A minibinder at the surface of an ASCH domain-containing protein

The target, an ASCH domain-containing protein from Pseudomonadota, has the sequence: MRALSIRQPWCWLIVRPDLTDAARAAAIAAGTLKDIENRSWPTKVRGRVLIHASKGMTRAEYEAAQDPLWPVGGPTIELPPFDQLQRGGIVGVATIDGCVAPSDRTSPWHIEGQYGFHVVESKPLPFVACKEHSTFSKLRQRSPRSCGNCSNLESSHERDY

The 81-residue binder starts as: MSEYEKALKFLRKEVKKLKISKEHRHQILNAISVLEEPERFGASKEILKVLVEKIKRKLKKEGIKDKEISKKIKIVEDYLK

The two are predicted to dock like this:
Amino acid sequence: MRALSIRQPWCWLIVRPDLTDAARAAAIAAGTLKDIENRSWPTKVRGRVLIHASKGMTRAEYEAAQDPLWPVGGPTIELPPFDQLQRGGIVGVATIDGCVAPSDRTSPWHIEGQYGFHVVESKPLPFVACKEHSTFSKLRQRSPRSCGNCSNLESSHERDY
Amino acid sequence: MSEYEKALKFLRKEVKKLKISKEHRHQILNAISVLEEPERFGASKEILKVLVEKIKRKLKKEGIKDKEISKKIKIVEDYLK
């Protein structure tokens, strides 16, 4: 399964580990989870991917994520404290079901001028510390030695930021 | 072009030039996009009013007190009443 590396706190807004059971189902039905991951490049990757929380986070990112454009009309989102956001490992799983071109934007989460990877069916997972790689680094492959090869291949994709 | 459209065009131009965080710039430009094409984003008039308030809040957080920006925001608000 491939991994998508995402900076906090945007990663938390996709995975929403604070929402369980009925509250999660209601939030999904209301369309309030972040459903776009923005990149300057398109992808053909589809299906289930691991969500990896990158190590980097700025105060500006944290402050902006506390008052997102969506969901509209609600209070400021209550993020975990800056120092308690999980970083440097796997935090969840989600499905990439599309890549939206800049001209086809329909989500307030979709940044003008960028490609939007449409992510749905997110699920929080227990944290597993691992090194960050390119956006679609392979944590597991058909090859038994893929970890060494994955490091060599995936490290060249700095565009995941 | 209506006064509403002219005001949004002005705001878009000015926001691209402001010395603000890129995160707030992206959010404000996205809010402007929704105001420009509400149907595309499925935004009701009530949603548009909230987005204008979010633009004002983010500009205030960045310390922006530009008189012409405030004037154009007022024009947008008046059209949404």
């Amino acid at each position: 399964m491939r991994a998508l590396s995402i900076r906090q706190p945007w990663c938390w807004l996709i995975v929403r580990p604070d929402l369980t059971d009925a509250a999660r189902a209601a939030a999904i039905a209301a369309g309030t989870l972040k459903d776009i991951e923005n990149r300057s490049w398109p992808t053909k990757v589809r299906g289930r991917v691991l969500i990896h929380a990158s190590k980097g986070m700025t105060r500006a990112e944290y402050e902006a994520a506390q008052d997102p454009l969506w969901p509209v009309g609600g209070p400021t989102i209550e993020l975990p404290p800056f120092d308690q956001l999980q970083r440097g490992g796997i935090v969840g799983v989600a499905t990439i079901d599309g890549c939206v071109a800049p001209s086809d934007r329909t989500s307030p989460w979709h940044i003008e001028g960028q490609y939007g990877f449409h992510v749905v069916e997110s699920k929080p997972l227990p944290f597993v510390a691992c090194k960050e790689h390119s956006t679609f680094s392979k944590l597991r492959q058909r090859s038994p030695r893929s970890c060494g090869n994955c490091s060599n291949l995936e490290s060249s994709h700095e565009r995941d930021y | 072009m209506s006064e509403y459209e002219k005001a949004l065009k002005f705001l878009r131009k000015e926001v691209k030039k402001l010395k603000i965080s890129k995160e707030h710039r992206h959010q404000i430009l996205n809010a402007i996009s929704v105001l420009e094409e509400p149907e595309r984003f499925g935004a009701s008039k009530e949603i548009l009013k909230v987005l204008v308030e979010k633009i004002k809040r983010k500009l205030k957080k960045e310390g922006i007190k530009d008189k012409e920006i405030s004037k154009k925001i007022k024009i947008v608000e008046d059209y949404l009443k």

The site includes a helical patch around target Ala60 and Ala64, a loop from Asp67 to Val72, and another from Ser103 to Glu112. Binder helix 2 reaches all three, while helix 3 lies along the first loop. All structures and binding effects here are computed estimates, which only experiment could confirm. Each mutant is compared with its parent, the best design up to that point, and every replacement is in the binder.

K54L is predicted to destabilize the complex greatly. Lys54, on helix 3, forms a salt bridge with target Asp67 and a hydrogen bond to the Pro68 backbone. Leucine keeps only the packing against target Leu69, suggesting that this loop needs a polar partner as well as hydrophobic contact.

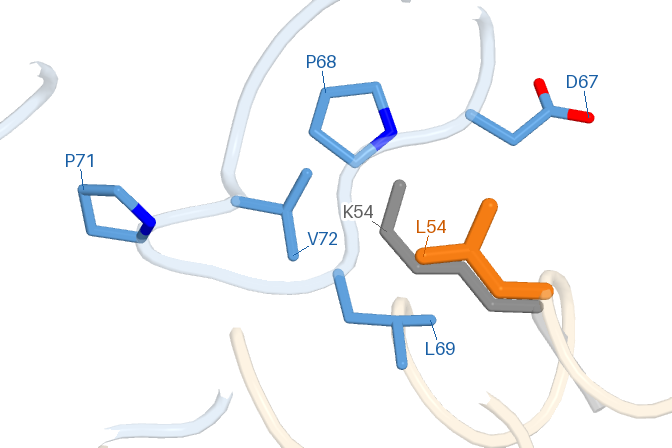
K54L beside target Asp67, Pro68 and Leu69, with the old side chain gray, the new one orange and the target blue. These views use one predicted model apiece and draw its polar contacts as dashes; the text goes by what most predictions agree on, which may be fewer bonds.

With R57Y, predicted binding is sharply reduced. Arg57, a turn further along helix 3, also pairs with target Asp67. Neutral tyrosine only grazes that carboxylate, so the lost salt bridge is the likely cost.

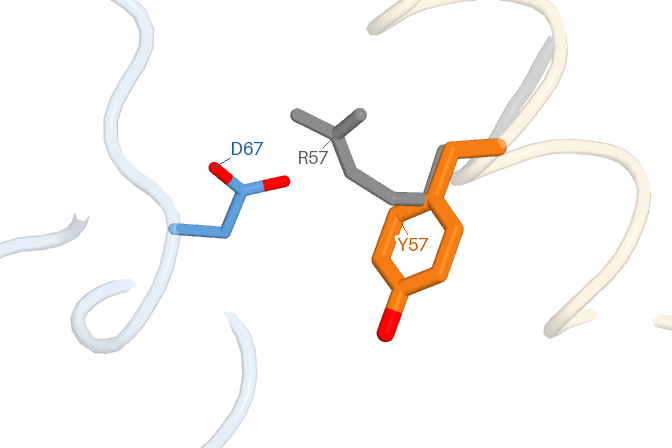
R57Y beside target Asp67.

E68K comes out ahead in the prediction and becomes the parent. Neither side chain at this helix 4 position keeps contact with the target. The charge reversal may act at a distance or within the binder, but the contacts do not explain the gain.

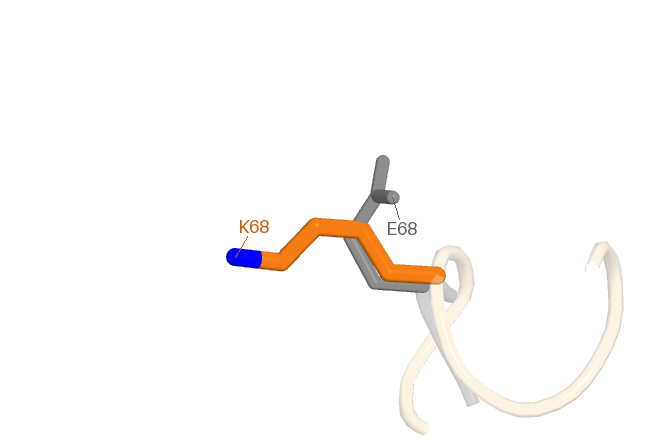
E68K, with no target residue close enough to draw.

The calculation strongly disfavors E23D+R40K+V50S+R57E. In the parent, Glu23 rests on the target's helical patch, Arg40 bonds to the backbone of target Ser103 and Arg105, and Val50 covers target Val72. The mutant has no reliable placement. Glu57 would bring a like charge toward Asp67, although no single replacement can be blamed.

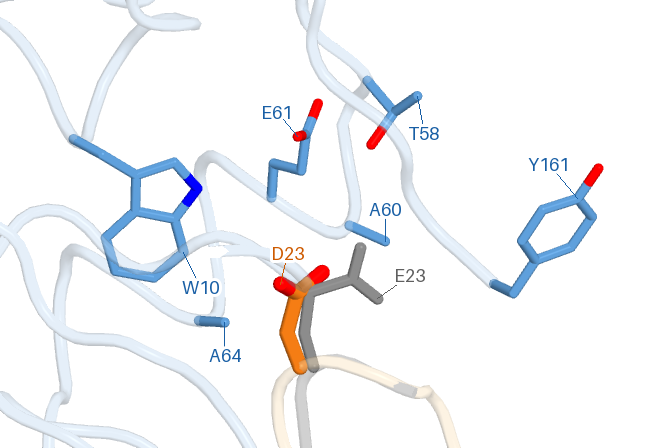
E23D near target Ala60, Glu61 and Ala64.

E23P is predicted to stabilize the complex and is carried forward. Glu23, near the start of helix 2, lies against target Ala60, Glu61 and Ala64, its charge close to that of Glu61. Proline keeps this packing without the repulsion, and its rigid ring may also suit the first turn of a helix.

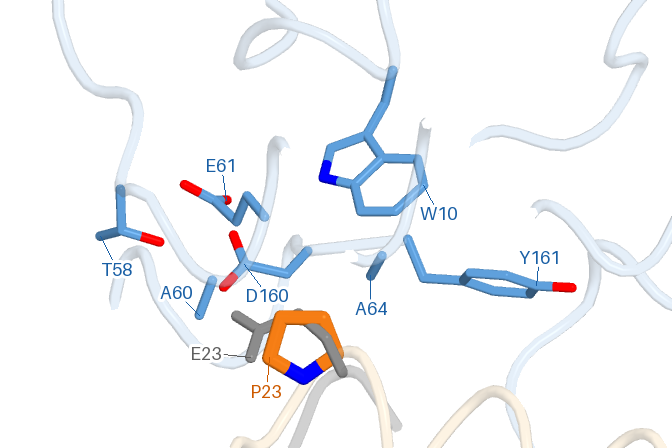
E23P against target Ala60, Glu61 and Ala64.

K81S leaves predicted binding essentially unchanged, and the parent is retained. Neither lysine nor serine at the binder's C-terminus makes a lasting contact with the target.

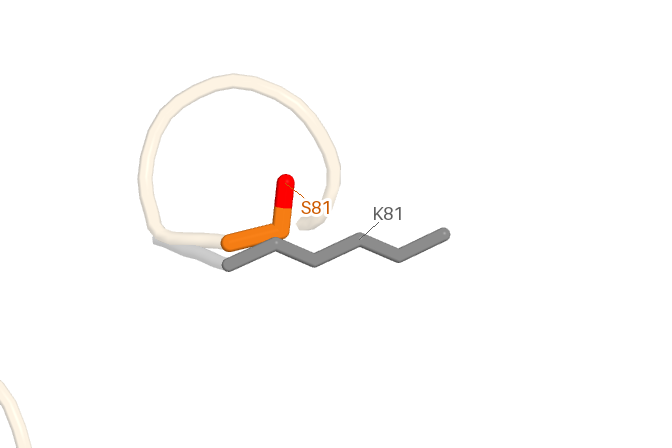
K81S, with no target residue within drawing range.

Q27M+N30K+A31N+F41T falls far behind in the prediction. Parent Gln27 bonds to the target's Ala64 backbone, and Asn30 to Arg105 and the backbone of Pro108 and His110. Ala31 touches target Leu69, while Phe41 lies along Arg105 to Ser107. With all these altered, the binder cannot be placed with confidence, and the individual effects remain unresolved.

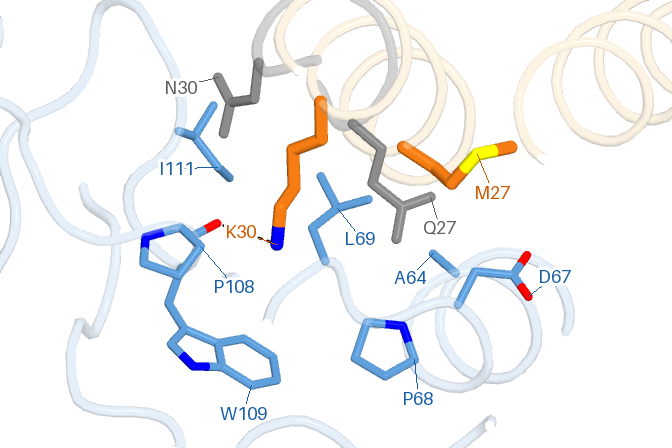
N30K and Q27M near target Ala64, Leu69 and Pro108.

For S21K+P23E+H26Q+Q27E, predicted binding is much reduced. Position 21 stays peripheral and Gln26 still meets target Ile111, but Glu23 pairs with target Arg159 instead of covering the helical patch, and Glu27 bonds to the Leu69 backbone instead of Ala64. Binder Asn30 loses its His110 bond and Lys58 its Asp67 salt bridge. The new contacts apparently do not repay these losses.

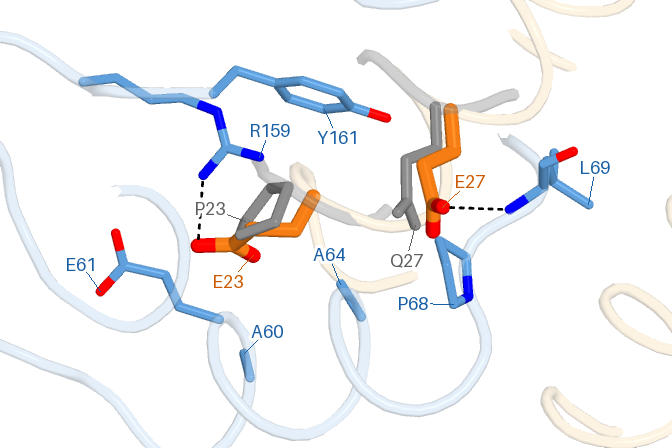
Q27E and P23E near target Ala64, Leu69 and Arg159.

N30R is heavily disfavored by the calculation, which finds no dependable binding arrangement. The short amide of Asn30, in the middle of helix 2, can both donate and accept hydrogen bonds at the target loop around Pro108. Arginine is probably too long, and would put positive charge near target Arg105.

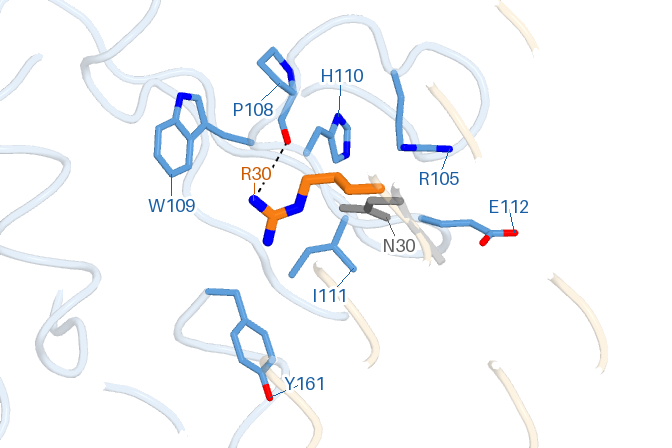
N30R near target Arg105, Pro108 and His110.

R12H+H26F+R40K+L51R is predicted to destabilize the complex severely. His12 trades a salt bridge with target Glu112 for a hydrogen bond, Phe26 stays on Ile111, and Lys40 keeps the Ser103 backbone bond but loses that to Arg105. Arg51 leaves target Leu69 for Trp70 and Val72, carrying charge onto a hydrophobic surface. Binder Asn30, Ile47 and Lys54 also lose contacts, so the damage may be shared.

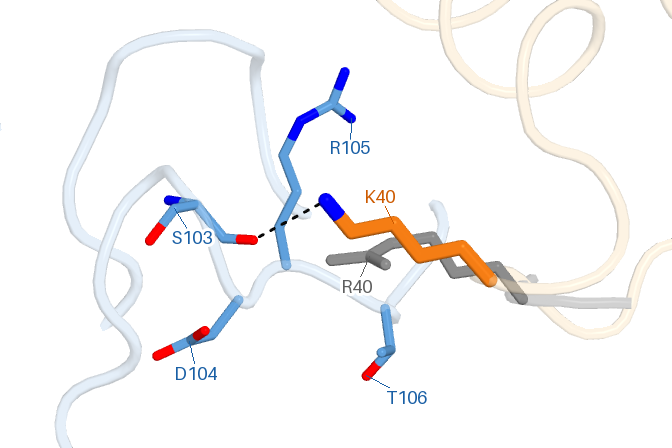
R40K beside target Ser103, Arg105 and Thr106.

A31P comes out well behind in the prediction. Like alanine, proline touches target Leu69, but within helix 2 it removes a backbone hydrogen-bond donor. The resulting strain could explain why neighboring Asn30 releases target Arg105 and His110.

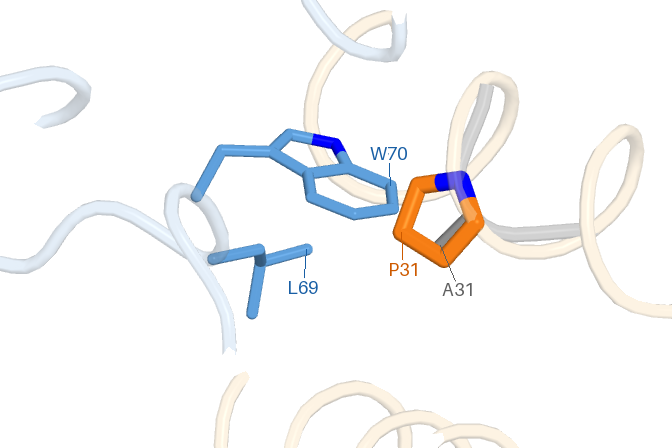
A31P beside target Leu69 and Trp70.

Predicted binding drops steeply with S33Q. Serine and glutamine at this helix 2 position both hydrogen-bond to target Arg105, so the contacts leave the result unexplained. The longer side chain may be harder to accommodate.

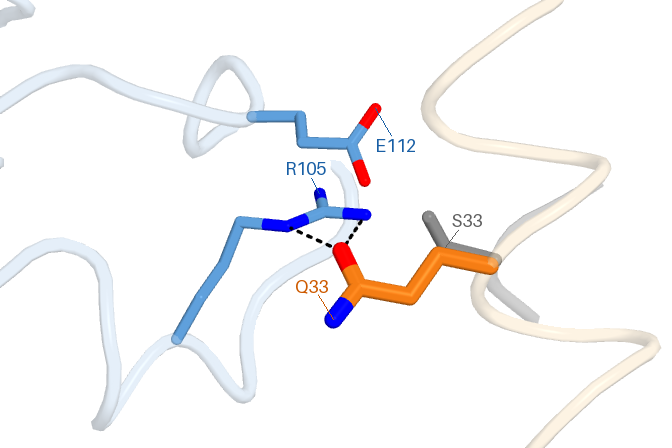
S33Q near target Arg105 and Glu112.

P23V is strongly disfavored by the calculation. Valine keeps target Ala60 and Ala64 and exchanges Glu61 for Trp10 and Tyr161. Since it too is uncharged, proline's advantage probably involves its shape or backbone restraint as well as relief from repulsion.

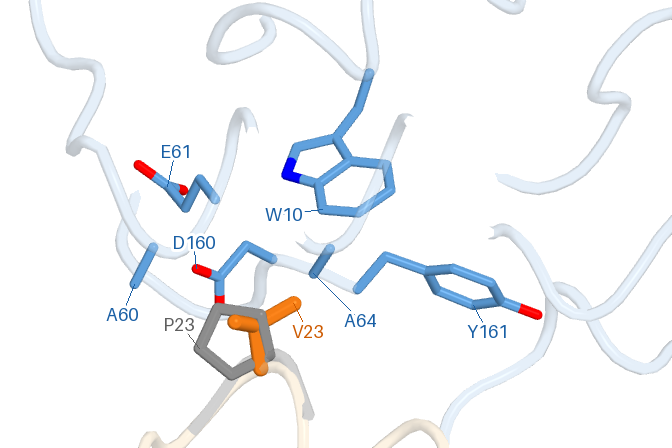
P23V among target Trp10, Ala60, Ala64 and Tyr161.

L29M+A31G+F41Y+R57L is predicted to destabilize the complex substantially. Position 29 remains marginal, and Tyr41 extends phenylalanine's packing to target Pro108. Gly31, however, scarcely reaches Leu69 and may loosen its helix, while Leu57 abandons Asp67. That last loss echoes R57Y and could account for much of the decline.

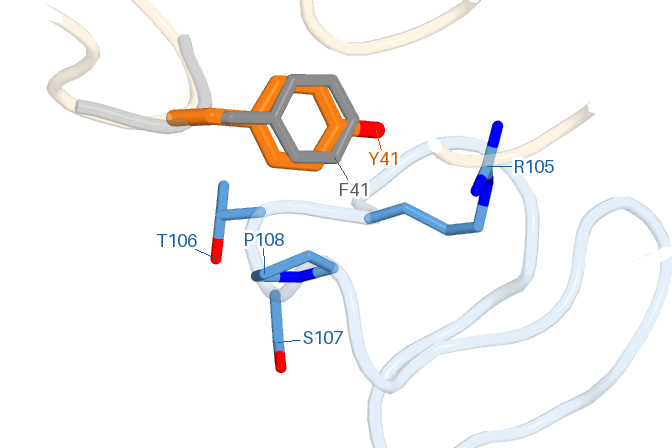
F41Y along target Arg105 to Pro108.

S21A+H26N+K54R+E62Q improves predicted binding and becomes the parent. Ala21 only brushes target Ala60, and position 62 remains outside the interface. Asn26 meets target Tyr161 where histidine met Ile111. Arg54 gives up lysine's Asp67 salt bridge and Pro68 bond, but its guanidinium can donate in several directions and bonds to the backbone of Leu69 and Pro71. Binder Pro23 also gains Trp10 and Asp160, while Asn30 loses Arg105 and Ala31 loses Leu69. The benefit belongs to the combination, though Arg54 fits the idea that this position needs a hydrogen-bond donor.

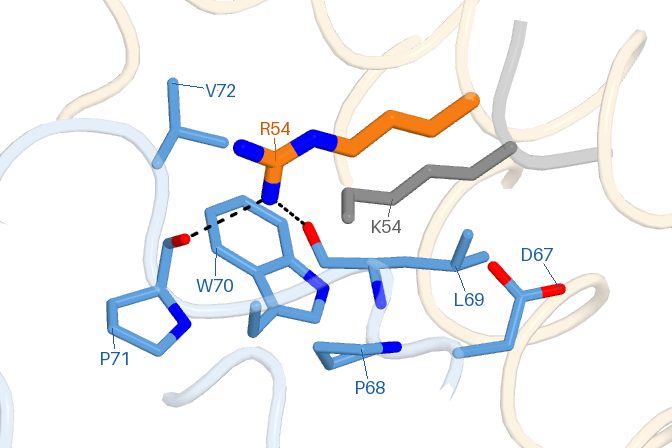
K54R along the target loop from Asp67 to Val72.

I55P is behind its parent in the prediction. Proline packs against target Leu69, which isoleucine hardly reaches, but binder Leu51 loses its own contact there. Disruption of helix 3 plausibly outweighs the local gain.

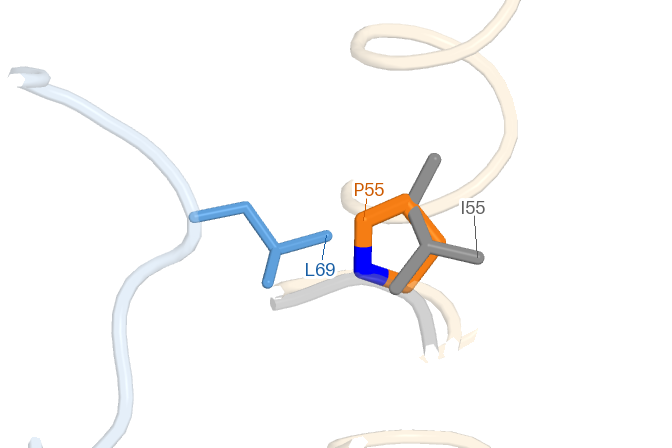
I55P beside target Leu69.

The best design overall is S21A+E23P+H26N+K54R+E62Q+E68K, with a confidently modelled interface and predicted binding far better than at the start. Its sequence is: MSEYEKALKFLRKEVKKLKIAKPHRNQILNAISVLEEPERFGASKEILKVLVERIKRKLKKQGIKDKKISKKIKIVEDYLK

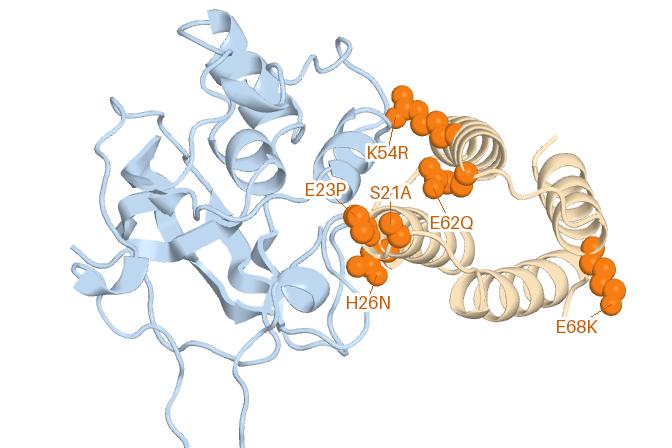
The final complex, with the target pale blue, the binder pale orange and side chains that differ from the start as orange spheres.

Against this target, the predictions favor proline at binder position 23, over the patch around target Ala60, and short polar side chains, Asn30 and Ser33, at the loop bearing Arg105. They favor a long hydrogen-bond donor at 54 for the backbone around target Leu69, and positive charge at 57 facing Asp67, where binder Lys58 and Lys61 also form salt bridges.

The favored design also retains Gln27 and Arg40 for backbone bonds, Arg12 for target Glu112, and Phe41 along Arg105 to Pro108. Its hydrophobic Ile47, Val50 and Leu51 together cover target Leu69, Trp70 and Val72. None of these is tested alone, so their individual importance is less certain. The calculations argue against lengthening residues 30 or 33, removing the polar groups at 54 or the charge at 57, and placing proline within the body of either contact helix.